# Reading a nanobody interface through its substitutions

The target is a bacterial pyridoxamine 5'-phosphate oxidase N-terminal domain-containing protein: MKLSESILHVLLSAQAKALATTGPAGLNVVPVSTVRIIEDEVYLVDCFFNKTRQNLQAENEVALTFWSGLIGYQLKAETEYLSFGGAFEKISKWAQQHYPERKVHGVIKLKPVEIFDISVPRL

The starting nanobody: QVQLQESGGGLVQAGGSLRLSCKASGITVSRYTMTWYRQAPGKERELVALITIDGQTYTVDSVKGRFTISRDNVQNTVYLEMNNLKPEDTAVYYCNALDARTGQSYWGQGTQVTVSS

Predicted complex (target, then binder):
């Protein structure tokens, strides 16, 4: 499925994001910060994952939540973990320029499956 | 007080170009997600392009390859370079600044872009 423009706006701009994974390391949830768009595909960047990396390399189902204030979404997605190829190289080059102290171990291509609006109404 | 002032709109023939500016005061544009929206008569306001705090840009499919968003931190200004304009690009264009931590946003007053055939 394709994410709407309003959902992409929150995804790209929100500071608060958390990624849930399952796999050999068990159920795991970590914060994520970086989202990149390459050729209309959404990628997460693995600089600091540990248990999450183990899970992502073994299982492809994830949930990502992201929010700004009271506006938020939960994205269910299938993933592909990539440590080579065009998207990996582009994101690694970008990361070297902006965060030269970080090492990119891989990038995670997200294929959206289902999206839920988890926003809280303003009073 | 936060203010966003759009400028650079006007009348242009199809195939032509315009550059919109959004000059900010009361905020620093590099600390916000800066977004251009547009609203044509009788239609809902729609996202056109955005630039994130870390400098990533995104443009919607209908203007990809024709419109480019950019940011000048010294002038505290965000630009929308519009090339190969089409009549369907006719709209009021609005600048928006979003504080990603709080969800607070600010809007400009808009600038009219009219593309004649």
């Amino acid at each position: 499925m394709k994410l709407s423009e309003s959902i992409l706006h929150v995804l790209l701009s929100a500071q608060a994001k958390a990624l849930a994974t399952t796999g050999p390391a068990g159920l795991n949830v970590v914060p994520v910060s970086t989202v990149r768009i390459i050729e209309d595909e959404v990628y997460l960047v693995d600089c600091f994952f540990n248990k999450t990396r183990q899970n992502l390399q073994a299982e492809n189902e994830v949930a990502l939540t992201f929010w700004s204030g009271l506006i938020g979404y939960q994205l269910k997605a299938e993933t592909e973990y990539l440590s080579f190829g065009g998207a990996f190289e582009k994101i690694s080059k970008w990361a070297q320029q902006h965060y030269p102290e970080r090492k990119v171990h891989g990038v995670i291509k997200l294929k959206p499956v289902e999206i839920f609006d988890i926003s809280v109404p303003r009073l | 007080q936060v203010q966003l002032q759009e400028s650079g709109g006007g009348l242009v023939q199809a195939g032509g170009s315009l550059r919109l500016s959004c000059k900010a005061s009361g905020i620093t544009v590099s600390r916000y997600t800066m977004t251009w929206y547009r609203q044509a008569p009788g239609k809902e306001r729609e996202l056109v392009a955005l630039i994130t705090i870390d400098g990533q840009t995104y443009t919607v499919d209908s203007v990809k390859g024709r419109f480019t968003i950019s940011r000048d931190n010294v002038q505290n200004t965000v630009y929308l370079e519009m090339n190969n304009l089409k009549p369907e690009d006719t709209a009021v264009y609005y600048c928006n600044a979003l504080d990603a931590r709080t969800g607070q946003s600010y809007w400009g007053q808009g600038t009219q872009v009219t593309v004649s055939s």

The target site spans an N-terminal helix (Glu5 to Ser13), the adjoining Gln15 loop, strands bearing Arg36 and Ser68, and a patch formed by Trp94, His98 and Tyr99. Numbering runs sequentially along each chain, without an antibody scheme.

Every structure and outcome here is predicted, and none is measured. Each candidate makes binder substitutions in the incumbent, the best design so far. The starting nanobody has no dependable modelled pose.

## CDR3 and CDR2 around the N-terminal helix

Problem: What does L98K do to predicted affinity?

Solution: It raises it greatly, and the candidate becomes the incumbent. A defined pose appears, with CDR3's Lys98 against target His9. Lysine may suit this polar surface by combining a chain that packs with a charged tip.

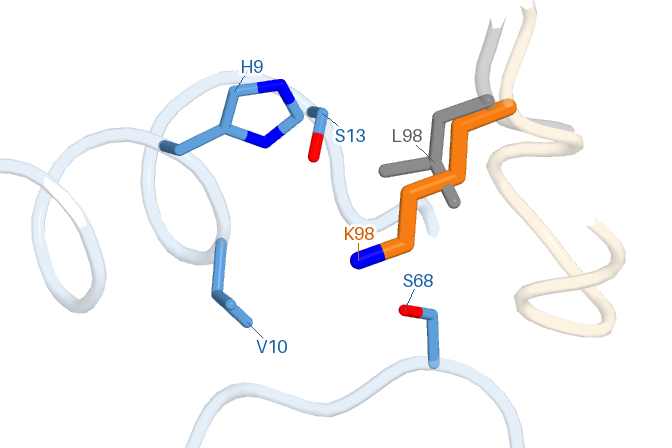
L98K near target His9, Ser13 and Ser68, with the old side chain gray, the new one orange and target residues blue. Only one of the repeated predictions is pictured each time, with dashes for its possible hydrogen bonds; the discussion ignores those that don't recur across predictions.

Problem: What consequence does G55D/Y58L/A100S have for predicted binding?

Solution: Essentially none, so the incumbent stays. In CDR2, Asp55 adds a hydrogen bond to target His98, while Leu58 touches target Leu8 and Leu12 as tyrosine did. CDR3's Ser100 keeps alanine's backbone bond to target Gln15 and adds one to Ser68. Gains and losses may cancel.

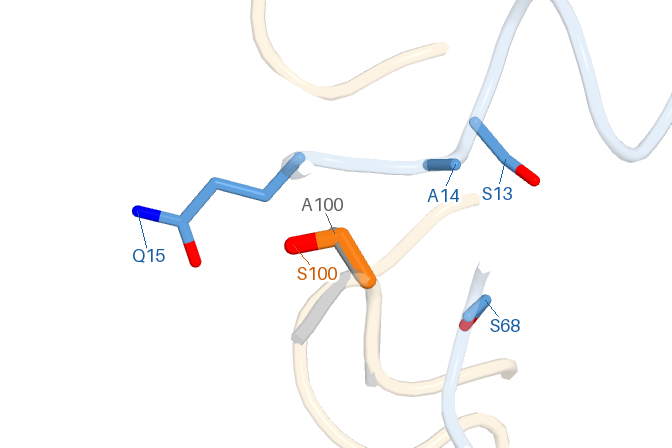
A100S beside target Ala14, Gln15 and Ser68.

Problem: Would you expect Y58L alone to loosen the binder's hold?

Solution: Yes, the modelled hold loosens sharply. Leu58 still meets target Leu8 and Leu12, but perhaps covers them less fully in this background, and binder Leu50 leaves Leu12. The previous candidate's other substitutions apparently offset this cost.

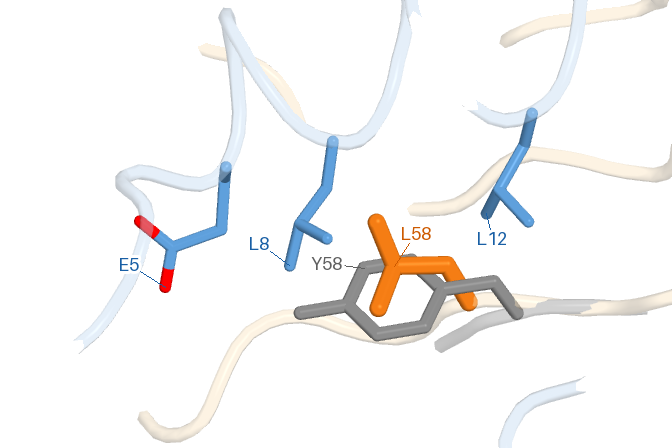
Y58L beside target Glu5, Leu8 and Leu12.

Problem: How does I53V/G55D/S105Q fare against the incumbent?

Solution: It fares better in the prediction and takes over. Binder Asp55 hydrogen-bonds to target His98, which glycine did not reach. Binder Asp54 now meets target Trp94, and binder Gln56 bonds to target Arg36. Positions 53 and 105 make no lasting contact before or after, so Asp55 is a plausible but unisolated cause.

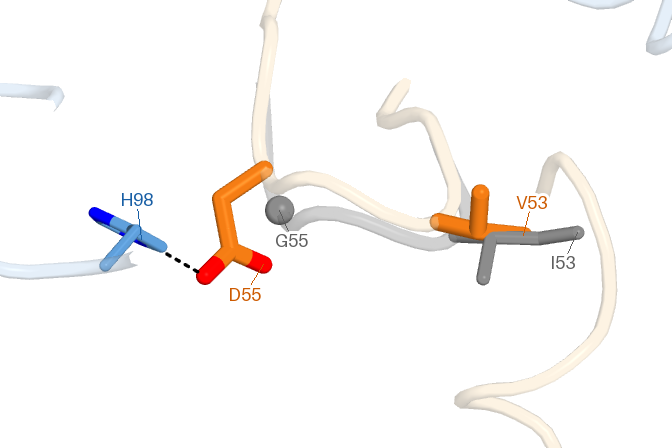
G55D and I53V, with target His98.

Problem: Where does A100M land relative to the incumbent?

Solution: Far below it in the prediction. Binder Ala100 lay against target Gln15, backbone bonded to backbone; with methionine, no reliable pose remains. Such a close approach probably leaves little room for bulk.

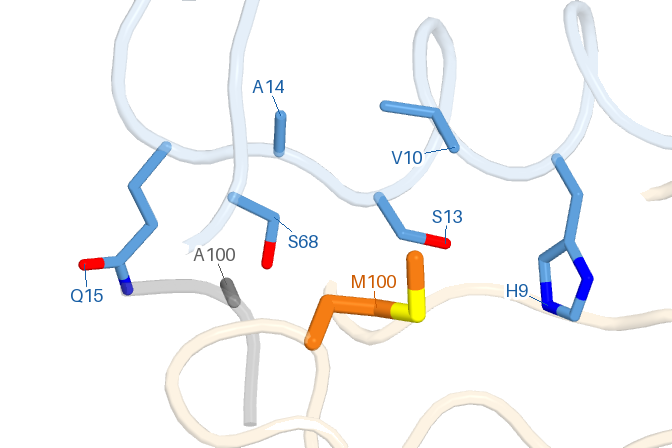
A100M near target Ser13, Gln15 and Ser68.

Problem: Gain, loss or no change from T33H/Y58L?

Solution: A predicted gain, and both substitutions carry forward. CDR1's His33 rests on target Ser13, as threonine did, while Leu58 adds target His9 to Leu8 and Leu12. Binder Leu47 reaches target Glu5, and binder Asp54 engages target His98 and Tyr99, although CDR3 loses backbone bonds to target Gln15 and Gly69. Leucine's value at 58 seems to depend on its surroundings.

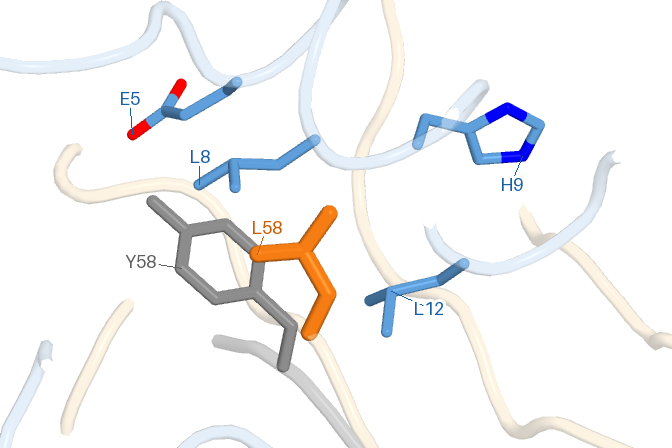
Y58L among target Glu5, Leu8, His9 and Leu12.

## The Ser68 strand and Ser13

Problem: What does G103Y do to predicted affinity?

Solution: It lowers it. CDR3's Gly103 only grazes target Gln15, whereas tyrosine lies against target Ser68 and Gly69. The added contact does not explain the loss; the loop may need glycine's flexibility.

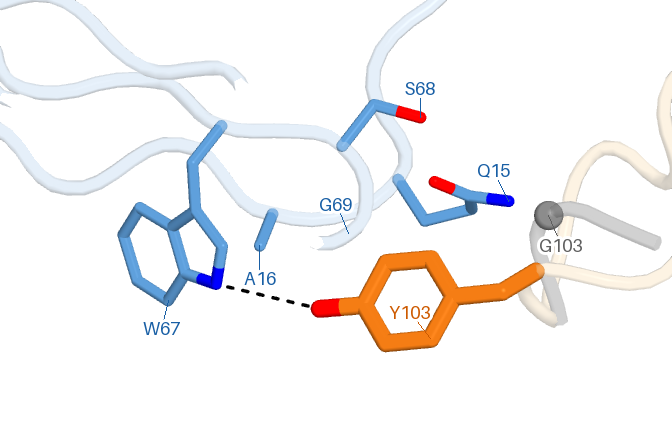
G103Y near target Gln15, Ser68 and Gly69.

Problem: What consequence does H33K/K98Y have for predicted binding?

Solution: Binding becomes much weaker. Tyr98 preserves the hydrogen bond that lysine now makes to target Ser68. Lys33 keeps target Ser13 and bonds to target His9, but binder Thr35 loses its own bond to His9. Lysine may displace a better partner, though neither substitution is isolated.

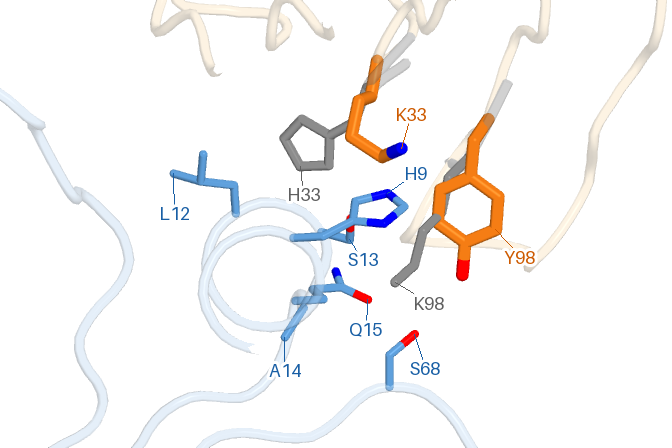
K98Y and H33K near target His9, Ser13 and Ser68.

## The rim and the aromatic patch

Problem: Would you expect R31D/V53T/T57I to loosen the hold?

Solution: No, the predicted hold is about unchanged, and the incumbent stays. These CDR1 and CDR2 positions have no persistent target contact before or after, which probably explains their tolerance. Binder Asp54 stops packing against target His98 without evident cost.

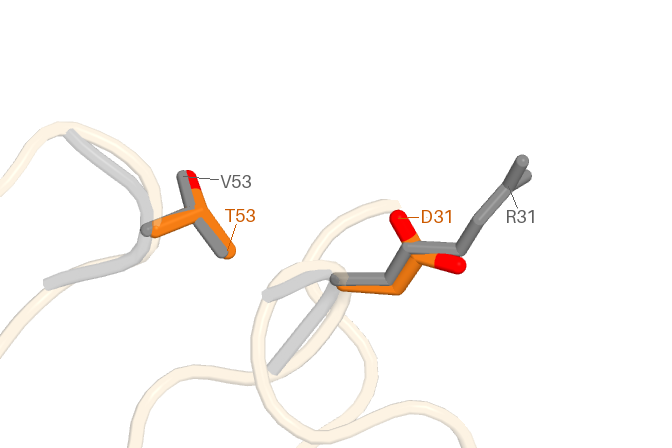
R31D and V53T, with no target residue close enough to draw.

Problem: How does D54H fare against the incumbent?

Solution: It fares worse in the model. Histidine keeps aspartate's contacts with target Trp94 and Tyr99 and adds a backbone bond to target Arg36. However, binder residues 54 and 55 stop packing against target His98, and binder Gln56 loses its Arg36 bond. A compact acid may fit better near that arginine.

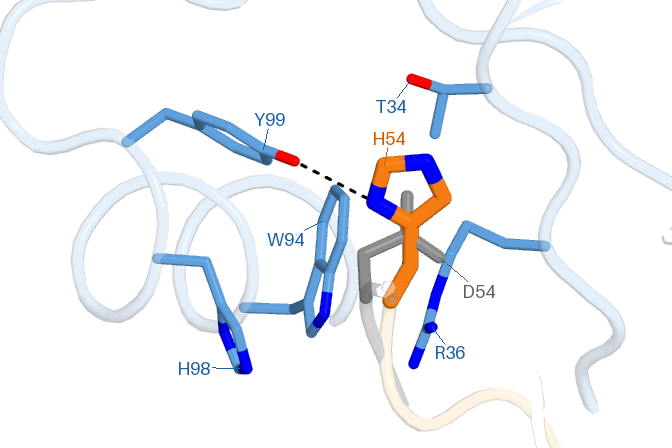
D54H among target Arg36, Trp94, His98 and Tyr99.

## The helix face from Glu5 to Gln15

Problem: Where does H33R/T35A/T52M land relative to the incumbent?

Solution: Far below it, with no trustworthy predicted pose. The original binder residues met target Ser13, His9 and Leu12, respectively. Alanine cannot supply Thr35's side-chain hydrogen bond, and arginine and methionine may crowd the helix; their shares cannot be separated.

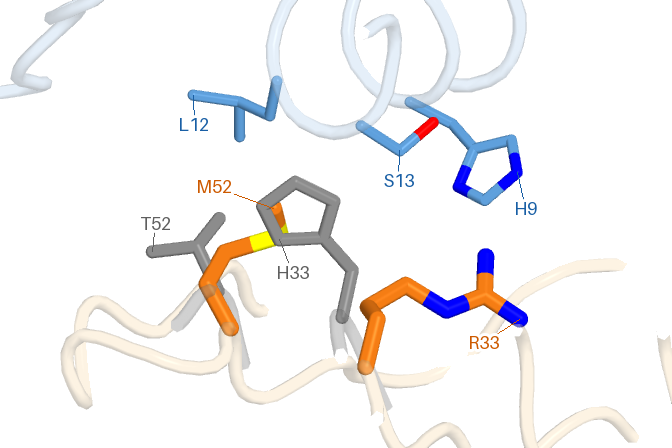
H33R and T52M near target His9, Leu12 and Ser13.

Problem: Gain, loss or no change from H33S?

Solution: A large predicted loss. Serine still touches target Ser13, but binder Leu58 leaves target His9, and binder Asp54 and Asp55 no longer pack against target His98. Histidine's ring may help seat the neighboring CDR2.

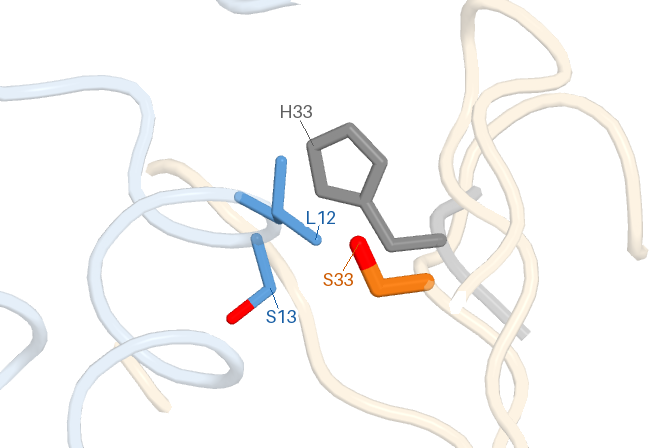
H33S beside target Leu12 and Ser13.

Problem: What does A100L do to predicted affinity?

Solution: It lowers it greatly. Binder Ala100 now just brushes target Gln15, while leucine presses on target Ser13. Binder Thr35, Leu47 and Thr52 lose contacts with target His9, Glu5 and Leu12, respectively, suggesting that bulk here levers the binder away.

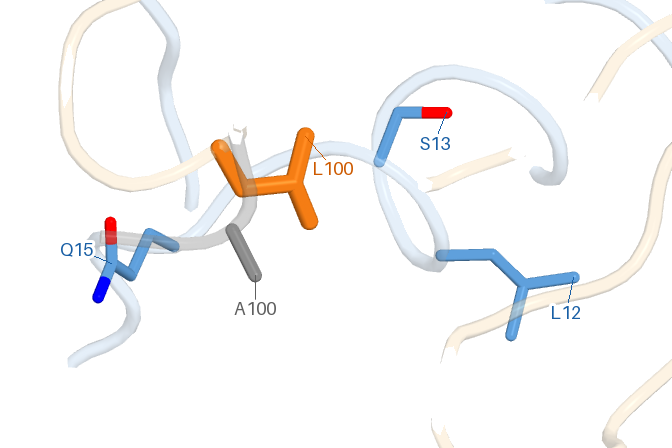
A100L near target Leu12, Ser13 and Gln15.

Problem: What consequence does K98R/A100M have for predicted binding?

Solution: Binding becomes much weaker. Arg98 scarcely reaches target Ser68, losing lysine's hydrogen bond. Met100 meets target Ser13 and Gln15, while binder Thr35, Leu47 and Leu50 lose helix contacts. This fits crowding at 100 and leaves arginine's own effect uncertain.

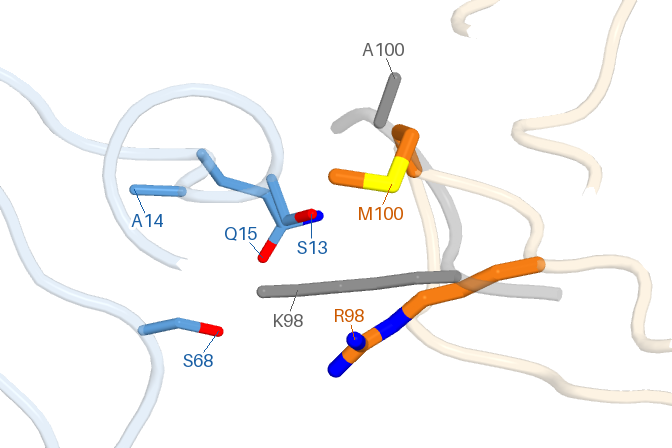
K98R and A100M near target Ser13, Gln15 and Ser68.

Problem: Would you expect L50Y/L58I/T102S to loosen the hold?

Solution: Yes, the predicted hold loosens markedly. CDR2's Tyr50 retains target His9 and Leu12, but Ile58 keeps only Leu12, giving up Leu8 and His9. CDR3's Ser102 loses threonine's faint touch on target Gln15. Binder Thr52 and Asp54 also shed contacts, suggesting that the altered shapes shift CDR2.

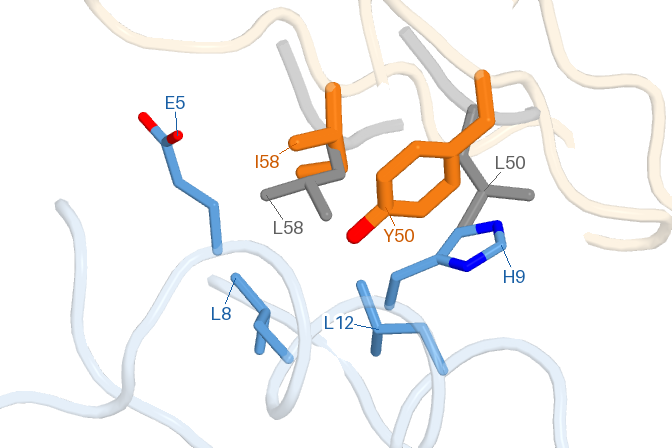
L58I and L50Y beside target Leu8, His9 and Leu12.

Problem: How does L50V/L58V fare against the incumbent?

Solution: It fares far worse in the prediction. Both binder valines lose target Leu12: Val50 retains only target His9, and Val58 meets target Glu5 and Leu8. Binder Asp54 also loses contacts across the aromatic patch. Valine is probably too short to cover the helix as the leucines do.

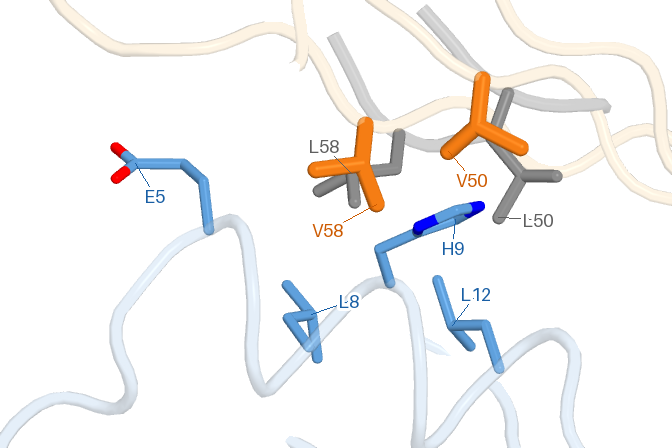
L58V and L50V beside target Glu5, Leu8, His9 and Leu12.

## What this target wants

The best design carries T33H/I53V/G55D/Y58L/L98K/S105Q and is predicted to bind far better than the start: QVQLQESGGGLVQAGGSLRLSCKASGITVSRYHMTWYRQAPGKERELVALITVDDQTLTVDSVKGRFTISRDNVQNTVYLEMNNLKPEDTAVYYCNAKDARTGQQYWGQGTQVTVSS

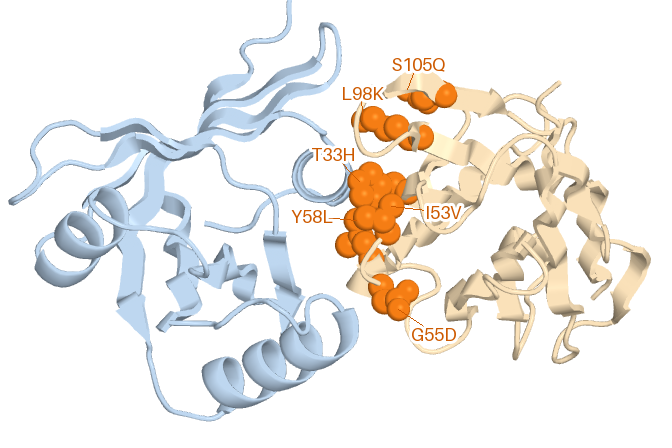
The final complex, with the target pale blue, the binder pale orange and side chains that differ from the start as orange spheres.

The predictions favor close coverage of target Leu8, His9 and Leu12 by binder Leu50, Thr52 and Leu58, with binder Thr35 hydrogen-bonding to His9. Leucine at 58 is favored in the background containing His33, whose ring sits on target Ser13. Binder Lys98, which first gives a defined pose, bonds to target Ser68.

Polar CDR2 residues hold the other side: Asp54 and Asp55 meet the target's aromatic patch, and Gln56 meets target Arg36 and Ile37. In the framework, Leu47 and Val60 rest on target Glu5, while Asp61 and Lys64 form salt bridges with target Lys2 and Asp40, though no candidate tests these positions.

The predictions favor keeping binder positions 100 and 103 small. They disfavor serine at 33, histidine at 54, and the tested combinations that replace the leucines at 50 and 58. Positions 31, 53 and 57 appear tolerant. A new contact is not enough if it unseats those already in place.